Biochemist: The target is a Bacillota protein containing a cro/C1-type helix-turn-helix domain, and the binder is a nanobody.

The target sequence, possibly just one domain, is: MSTHPFRIIKPEAGGVGLKTRKLELGTKNLVGARVTQARLARGMKQIELLAQLQLSGVDLSVPALSLLEGQKRPVTDKELCALADALHVSVDWLLGR

The starting nanobody is: QVQLQESGGGLVQPGGSLRLSCAASGDIPDNALVGWYRQAPGHQRELVAVKLRTGRTLYTESVKGRFTISRDNARKMVYLQMNSLKPEDTAVYYCNAQYRRGGSIGGPKYDYWGQGTQVTVSS

A model of the two together, with the target as the first chain:
């Protein structure tokens, strides 16, 4: 059980009809939903997270971070570590372990 | 250590302009993350503009098209040009510089802030 029962949720496993499936998470990474959760829990806008990633040498565009959070692009190991540092969570937590 | 000192704040009418300056003492890498944040009473400090290590700039949505961040490394200055000011822009504005030393992710992080300069946009 995740710490967030996607209240914002639109849930997906039991979500509404066809249109909401276009908003469902993709399958190209394991961490995007938790990245969103941790960012919002800290009150961070995406641009604030992008700025913090720069401190670890990770340069993402706004669209790229949106795709990452939507799980619609892969995440590299360097990106994963930078995300954990910027959001003050462990890599294991981001991976759901 | 590094000190940052803001100047250029003040009282201005809606629609007016101000230019904030931030003077840095000490060595800050040319590729440091430099930016401006603001805090209004009762609100969390928020990012306004940042110049990324790559030279790209990011702005919070409410200031896009009105504010421009720039940096003069030779003079150790960071600027924020603020045009078309609105009452909602009233806040204390802070200059910030952040960077890491070392060659790995997770190396020591340095985070310097100025004392802030008040900007008041009064209708």
């Amino acid at each position: 059980m995740s710490t967030h029962p996607f209240r914002i949720i639109k849930p997906e496993a039991g979500g509404v009809g066809l249109k909401t499936r276009k908003l469902e998470l993709g399958t190209k990474n394991l961490v995007g939903a938790r990245v969103t959760q941790a960012r919002l829990a800290r009150g961070m806008k995406q641009i604030e997270l992008l700025a913090q990633l720069q401190l670890s040498g990770v340069d993402l565009s706004v669209p790229a971070l949106s795709l990452l959070e939507g799980q619609k692009r892969p995440v590299t190991d360097k990106e994963l570590c930078a995300l954990a540092d910027a959001l003050h969570v462990s890599v294991d937590w981001l991976l759901g372990r | 250590q590094v000190q940052l000192q803001e100047s250029g704040g003040g009282l201005v009418q809606p629609g007016g302009s101000l230019r904030l300056s931030c003077a840095a003492s000490g060595d800050i890498p040319d590729n440091a993350l430099v930016g401006w944040y603001r805090q209004a009473p009762g609100h969390q400090r928020e990012l306004v503009a940042v110049k990324l290590r790559t030279g790209r700039t990011l702005y919070t949505e409410s200031v896009k098209g009105r504010f421009t961040i720039s940096r003069d490394n030779a003079r150790k200055m960071v600027y924020l040009q603020m045009n078309s000011l609105k009452p909602e822009d009233t806040a204390v504005y802070y200059c910030n510089a952040q960077y890491r030393r070392g060659g790995s992710i997770g190396g020591p992080k340095y985070d310097y802030w100025g004392q802030g300069t008040q900007v008041t946009v009064s209708s």

Where do they meet?

Structural biologist: Mainly along the target's helical stretch from Ile47 to Ser56, with its flanking loops and a second helical patch from Lys78 to Ala86. All structures and outcomes here are computed predictions, with no binding measurements behind them. Numbering runs sequentially along each chain and follows no antibody scheme. Each mutant is compared with the reference, the best design so far.

Biochemist: What about methionine in place of Arg56, in CDR2?

Structural biologist: The arginine forms a salt bridge with target Asp59 and a hydrogen bond to the backbone of target Leu60. The mutant is predicted to bind more weakly. Methionine finds no lasting contact, probably because it offers neither a charge nor a side-chain hydrogen bond donor. Binder Arg53 takes over the salt bridge, but apparently cannot compensate.

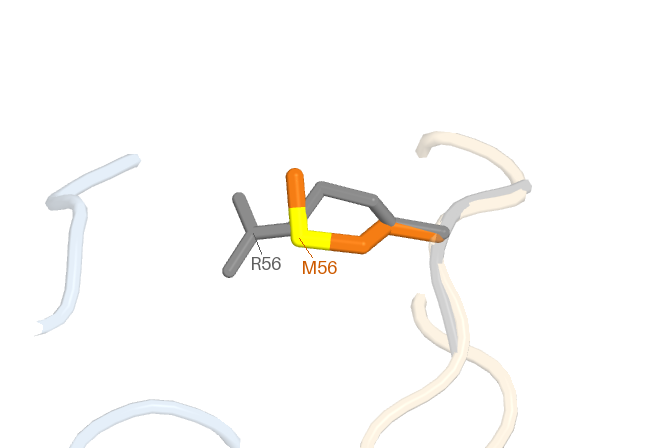
Methionine (orange) in place of Arg56 (gray), with the old binder laid onto the new pose and no target residue (otherwise blue) near enough to draw. In every panel, a dashed line is a polar contact in that particular model; the text follows the consensus of the predictions, so the two can differ.

Biochemist: And tyrosine in place of Leu52, also in CDR2?

Structural biologist: The leucine rests against target Ala51 and Gln54. This mutation is expected to enhance affinity, and it enters the reference. Tyrosine keeps the Gln54 contact, while binder Arg56 gains backbone hydrogen bonds to target Gln54 and Asp59. Binder Arg53 and Thr60 lose hydrogen bonds, so the benefit may come from the loop settling differently.

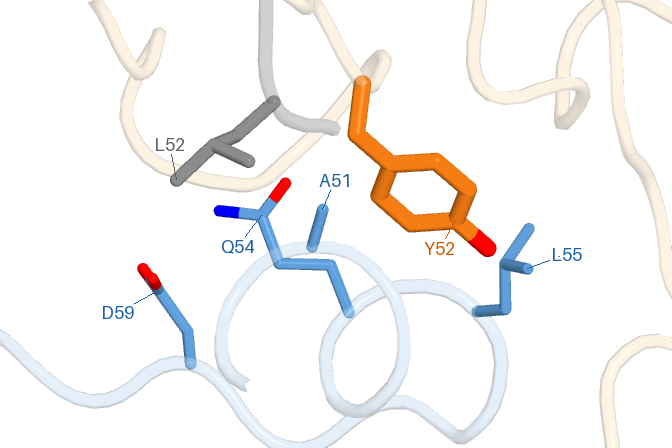
Tyrosine in place of Leu52, with target Ala51, Gln54, Leu55 and Asp59.

Biochemist: In CDR3, what does methionine in place of Gln98 do?

Structural biologist: The glutamine hydrogen-bonds to target Gln52 and lies against target Leu55. The predicted loss is large. Methionine preserves the nonpolar contact but not the hydrogen bond, and binder Arg56 loses its new backbone bonds too. The amide probably helps position the nanobody across the whole site, and Gln98 stays.

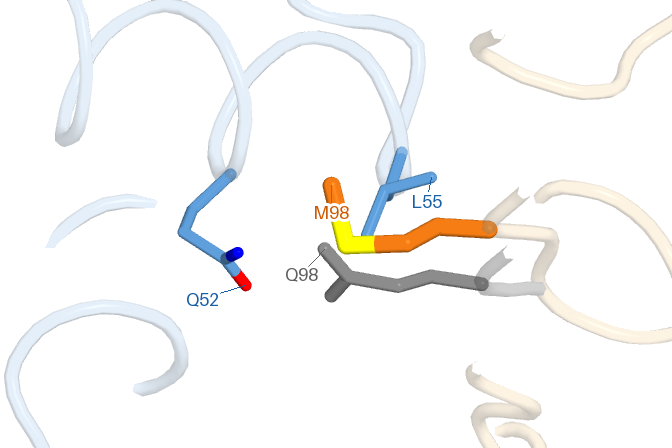
Methionine in place of Gln98, with target Gln52 and Leu55.

Biochemist: How about leucine in place of the binder's Gly55?

Structural biologist: That CDR2 glycine only grazes target Gln54 and Asp59. The modelled interaction gets stronger, so the reference now carries this leucine along with Tyr52. The new side chain lies across target Gln54, Gly57 and Asp59, likely covering surface at the end of the helix that glycine leaves open.

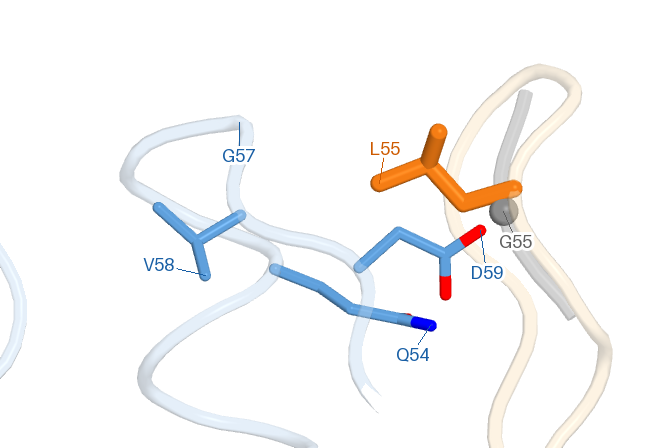
Leucine in place of binder Gly55, with target Gln54, Gly57, Val58 and Asp59.

Biochemist: What happens with tryptophan in place of Tyr52?

Structural biologist: In this reference, the tyrosine contacts the target's Gln54 and Leu55. Tryptophan is expected to reduce affinity and is not kept. It retains only the Gln54 contact, and its larger ring system may be harder to accommodate beside the helix.

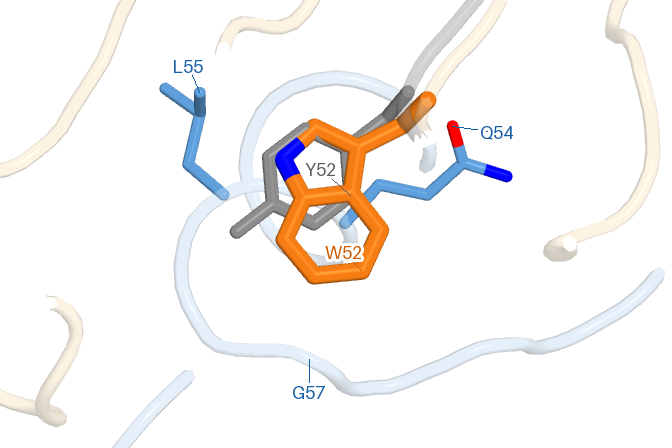
Tryptophan in place of Tyr52, with target Gln54, Leu55 and Gly57.

Biochemist: And lysine in place of Ser104, in CDR3?

Structural biologist: The serine has no consistent contact with the target. Predicted affinity is about the same, so the reference stands. Lysine finds no partner either, which probably leaves its charge with little to do. Binder Gly106 loses a backbone hydrogen bond to target Asp85 at no evident cost.

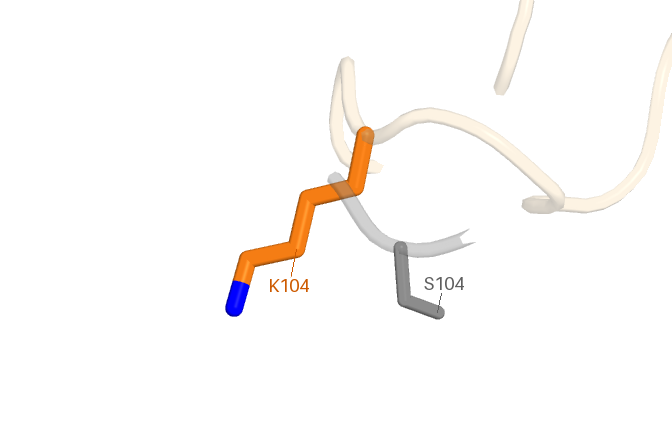
Lysine in place of Ser104, with the old binder overlaid on the new pose and no target residue close enough to show.

Biochemist: What about lysine in place of Tyr99?

Structural biologist: This CDR3 tyrosine just brushes target Leu55. The mutant scores about level with the reference and is set aside. Lysine makes the same marginal contact, suggesting that neither side chain contributes much to the interface.

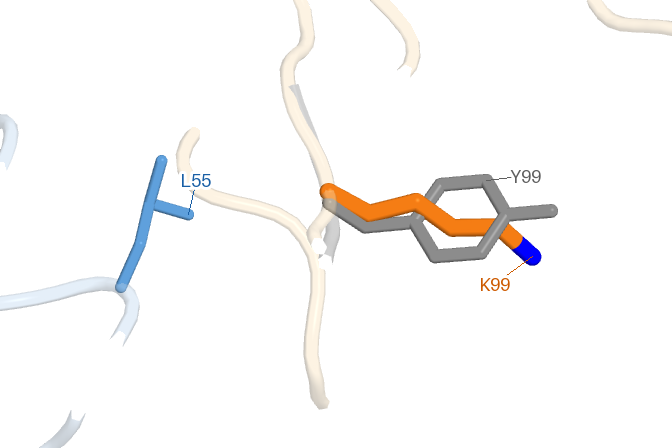
Lysine in place of Tyr99, with target Leu55.

Biochemist: Further along that loop, how does serine in place of Gly106 fare?

Structural biologist: The glycine makes that backbone hydrogen bond to target Asp85. There is no clear predicted gain or loss, and glycine stays. Serine has no persistent contact, but binder Arg100 forms a salt bridge with Asp85, so one polar interaction may offset the other.

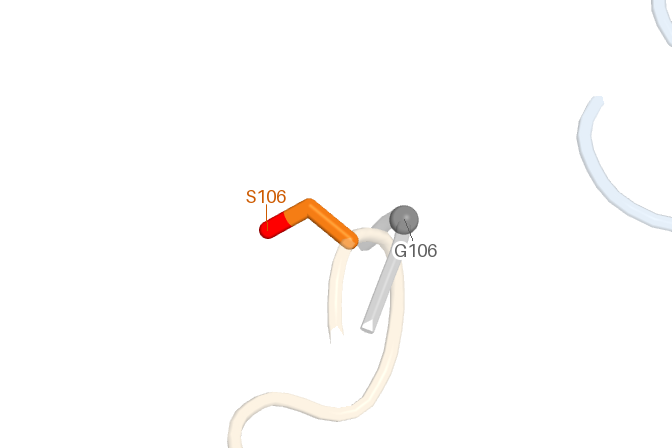
Serine in place of Gly106, with the old binder superposed on the new pose and no target residue within drawing range.

Biochemist: What does histidine in place of Tyr52 give?

Structural biologist: The tyrosine still sits against the target's Gln54 and Leu55. This mutant is predicted to bind more tightly and becomes the reference, keeping binder Leu55. Histidine only skims Gln54, while binder Ile105 gains a contact with target Lys78 and binder Leu58 loses one with Gln54. Those contacts do not readily explain the gain. A compact polar ring may simply fit here more comfortably than leucine or the larger aromatics.

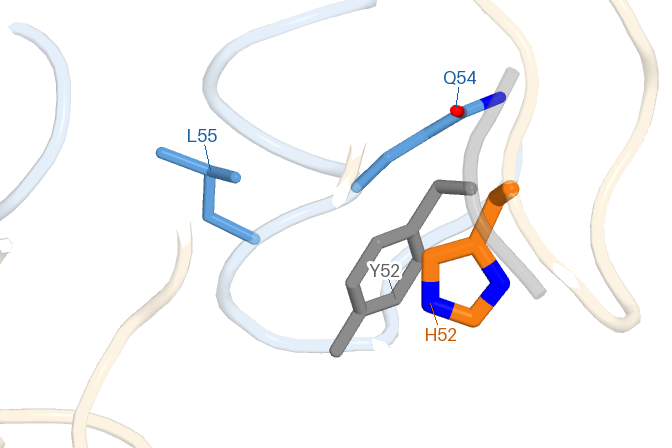
Histidine in place of Tyr52, with target Gln54 and Leu55.

Biochemist: And aspartate in place of the binder's Leu55?

Structural biologist: The leucine covers target Gln54, Gly57 and Asp59. The modelled interaction gets weaker, so leucine is retained. Aspartate still meets Gln54 and Asp59, but loses Gly57 and brings a negative charge close to that of Asp59. Repulsion and reduced coverage plausibly outweigh the new hydrogen bonds from binder His52 and Arg56 to the target backbone.

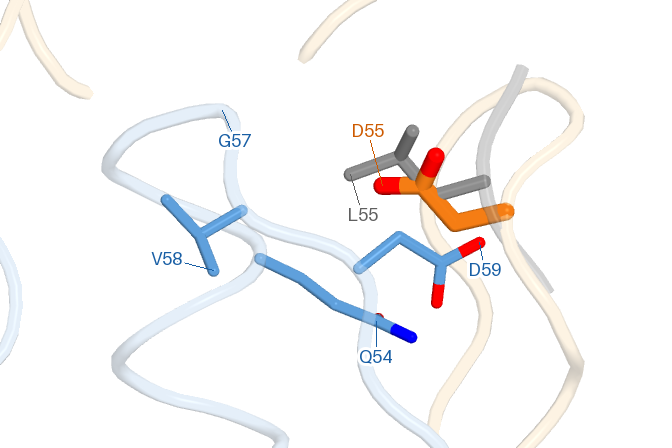
Aspartate in place of binder Leu55, with target Gln54, Gly57, Val58 and Asp59.

Biochemist: What about glutamine in place of Val50, in CDR2?

Structural biologist: The valine scarcely reaches target Ala51. Expected affinity hardly moves, and valine stays. Glutamine nestles against Ala51 and hydrogen-bonds to its backbone and to target Gln54. However, binder Gln98 loses its hold on target Gln52 and Leu55, and binder Glu46 comes close to the like-charged target Glu48. The new bonds seem to be paid for elsewhere.

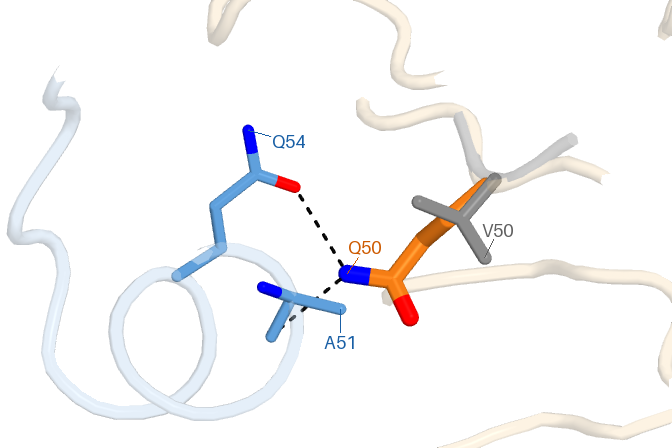
Glutamine in place of Val50, with target Ala51 and Gln54.

Biochemist: Back in CDR3, how does threonine in place of Ile105 compare?

Structural biologist: The isoleucine leans on target Lys78 and Cys81. The mutant is predicted to bind about as tightly, leaving the reference unchanged. The smaller threonine keeps no regular contact, which suggests that this patch of packing adds little.

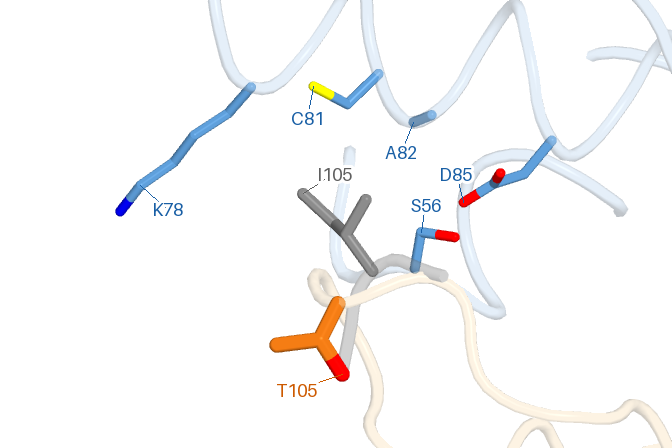
Threonine in place of Ile105, with target Ser56, Lys78, Cys81, Ala82 and Asp85.

Biochemist: And tyrosine in place of Ile105?

Structural biologist: The same contacts with target Lys78 and Cys81 are at stake. The modelled interaction holds roughly steady, and isoleucine remains. Tyrosine keeps only Cys81. With both a smaller and a larger residue tolerated, the position looks permissive.

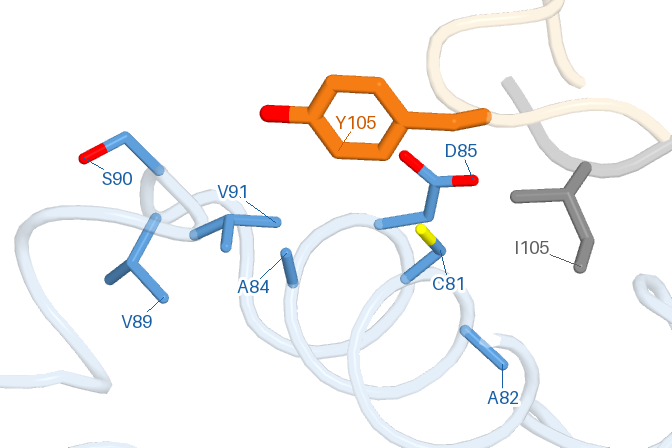
Tyrosine in place of Ile105, with target residues including Cys81, Ala82 and Asp85.

Biochemist: What follows from asparagine in place of Arg100?

Structural biologist: This CDR3 arginine lies along target Leu55. The mutation leaves predicted affinity essentially unchanged and is not carried forward. Asparagine hydrogen-bonds to the backbone of that leucine, perhaps trading one modest contact for another. The positive charge appears dispensable here.

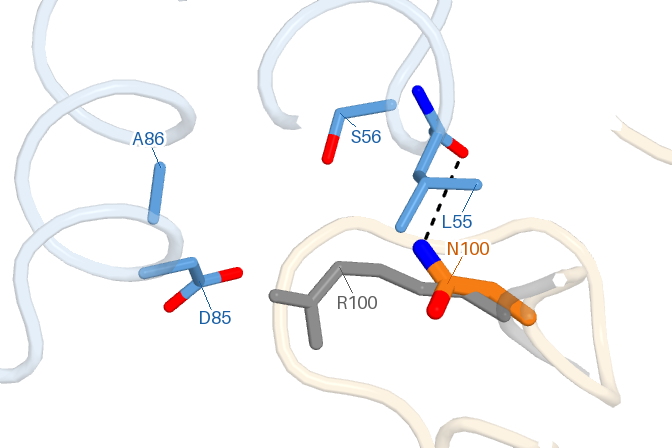
Asparagine in place of Arg100, with target Leu55, Ser56, Asp85 and Ala86.

Biochemist: In CDR1, what about isoleucine in place of Leu33?

Structural biologist: The leucine sits on target Ala51 and Leu55. The mutant scores alongside the reference, which stays as it is. Isoleucine reaches both residues too, so this nonpolar patch seems to accept either branching pattern.

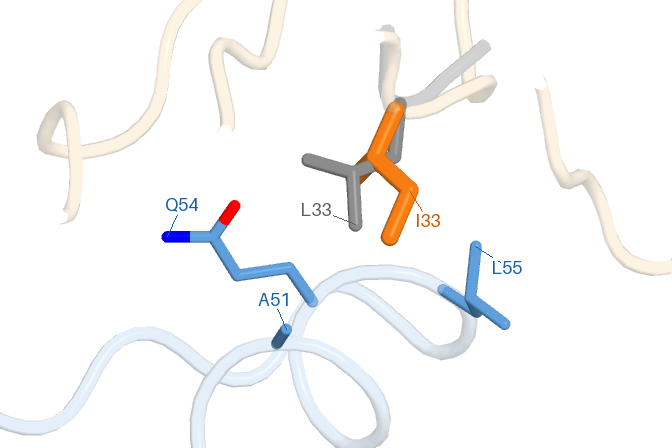
Isoleucine in place of Leu33, with target Ala51, Gln54 and Leu55.

Biochemist: And threonine in place of the binder's Tyr59?

Structural biologist: That CDR2 tyrosine makes only glancing contact with target Ile47. Computed binding is much the same, and tyrosine stays. Threonine is equally peripheral, which probably explains the indifference, although binder Leu58 regains its contact with target Gln54.

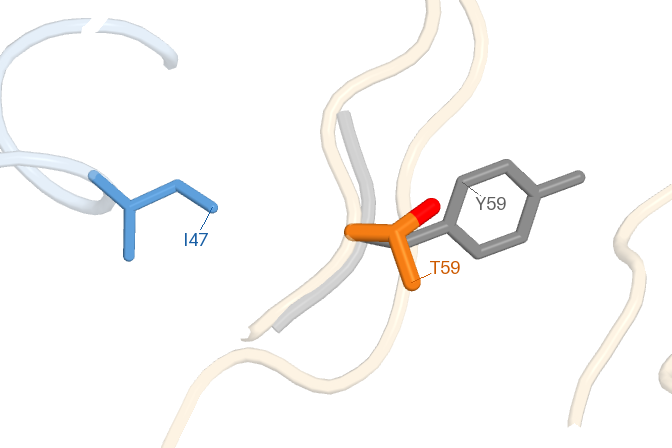
Threonine in place of Tyr59, with target Ile47.

Biochemist: Which design comes out best overall?

Structural biologist: The one with histidine in place of Leu52 and leucine in place of Gly55, both in CDR2. It scores far above the starting nanobody, and its interface is predicted with confidence.

Its sequence is: QVQLQESGGGLVQPGGSLRLSCAASGDIPDNALVGWYRQAPGHQRELVAVKHRTLRTLYTESVKGRFTISRDNARKMVYLQMNSLKPEDTAVYYCNAQYRRGGSIGGPKYDYWGQGTQVTVSS

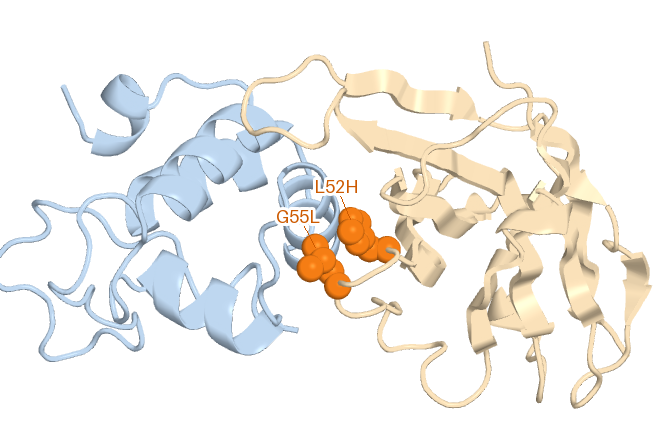
The whole final complex, with the target pale blue, the binder pale orange and the side chains that differ from the start as orange spheres.

Biochemist: So what does this target want from a binder?

Structural biologist: The predictions favor two polar anchors: binder Arg56, pairing with target Asp59, and binder Gln98, hydrogen-bonding to target Gln52. In CDR2, they also prefer leucine at 55, covering the end of the helix, and a compact polar ring at 52, where histidine does best of the residues compared.

Around these, binder Leu33 covers target Ala51 and Leu55, a job isoleucine also does. Binder Leu47 and Leu58 lie against the same helix, and binder Glu46 pairs with target Lys45, though no mutant tests those three. Binder positions 59, 99, 100, 104, 105 and 106 tolerate the mutations examined without a predicted gain.

The predictions argue against methionine at either anchor, a negative charge facing target Asp59, and tryptophan's bulk at binder position 52. Extra hydrogen bonds, as with glutamine at binder position 50, may bring nothing if they displace existing contacts.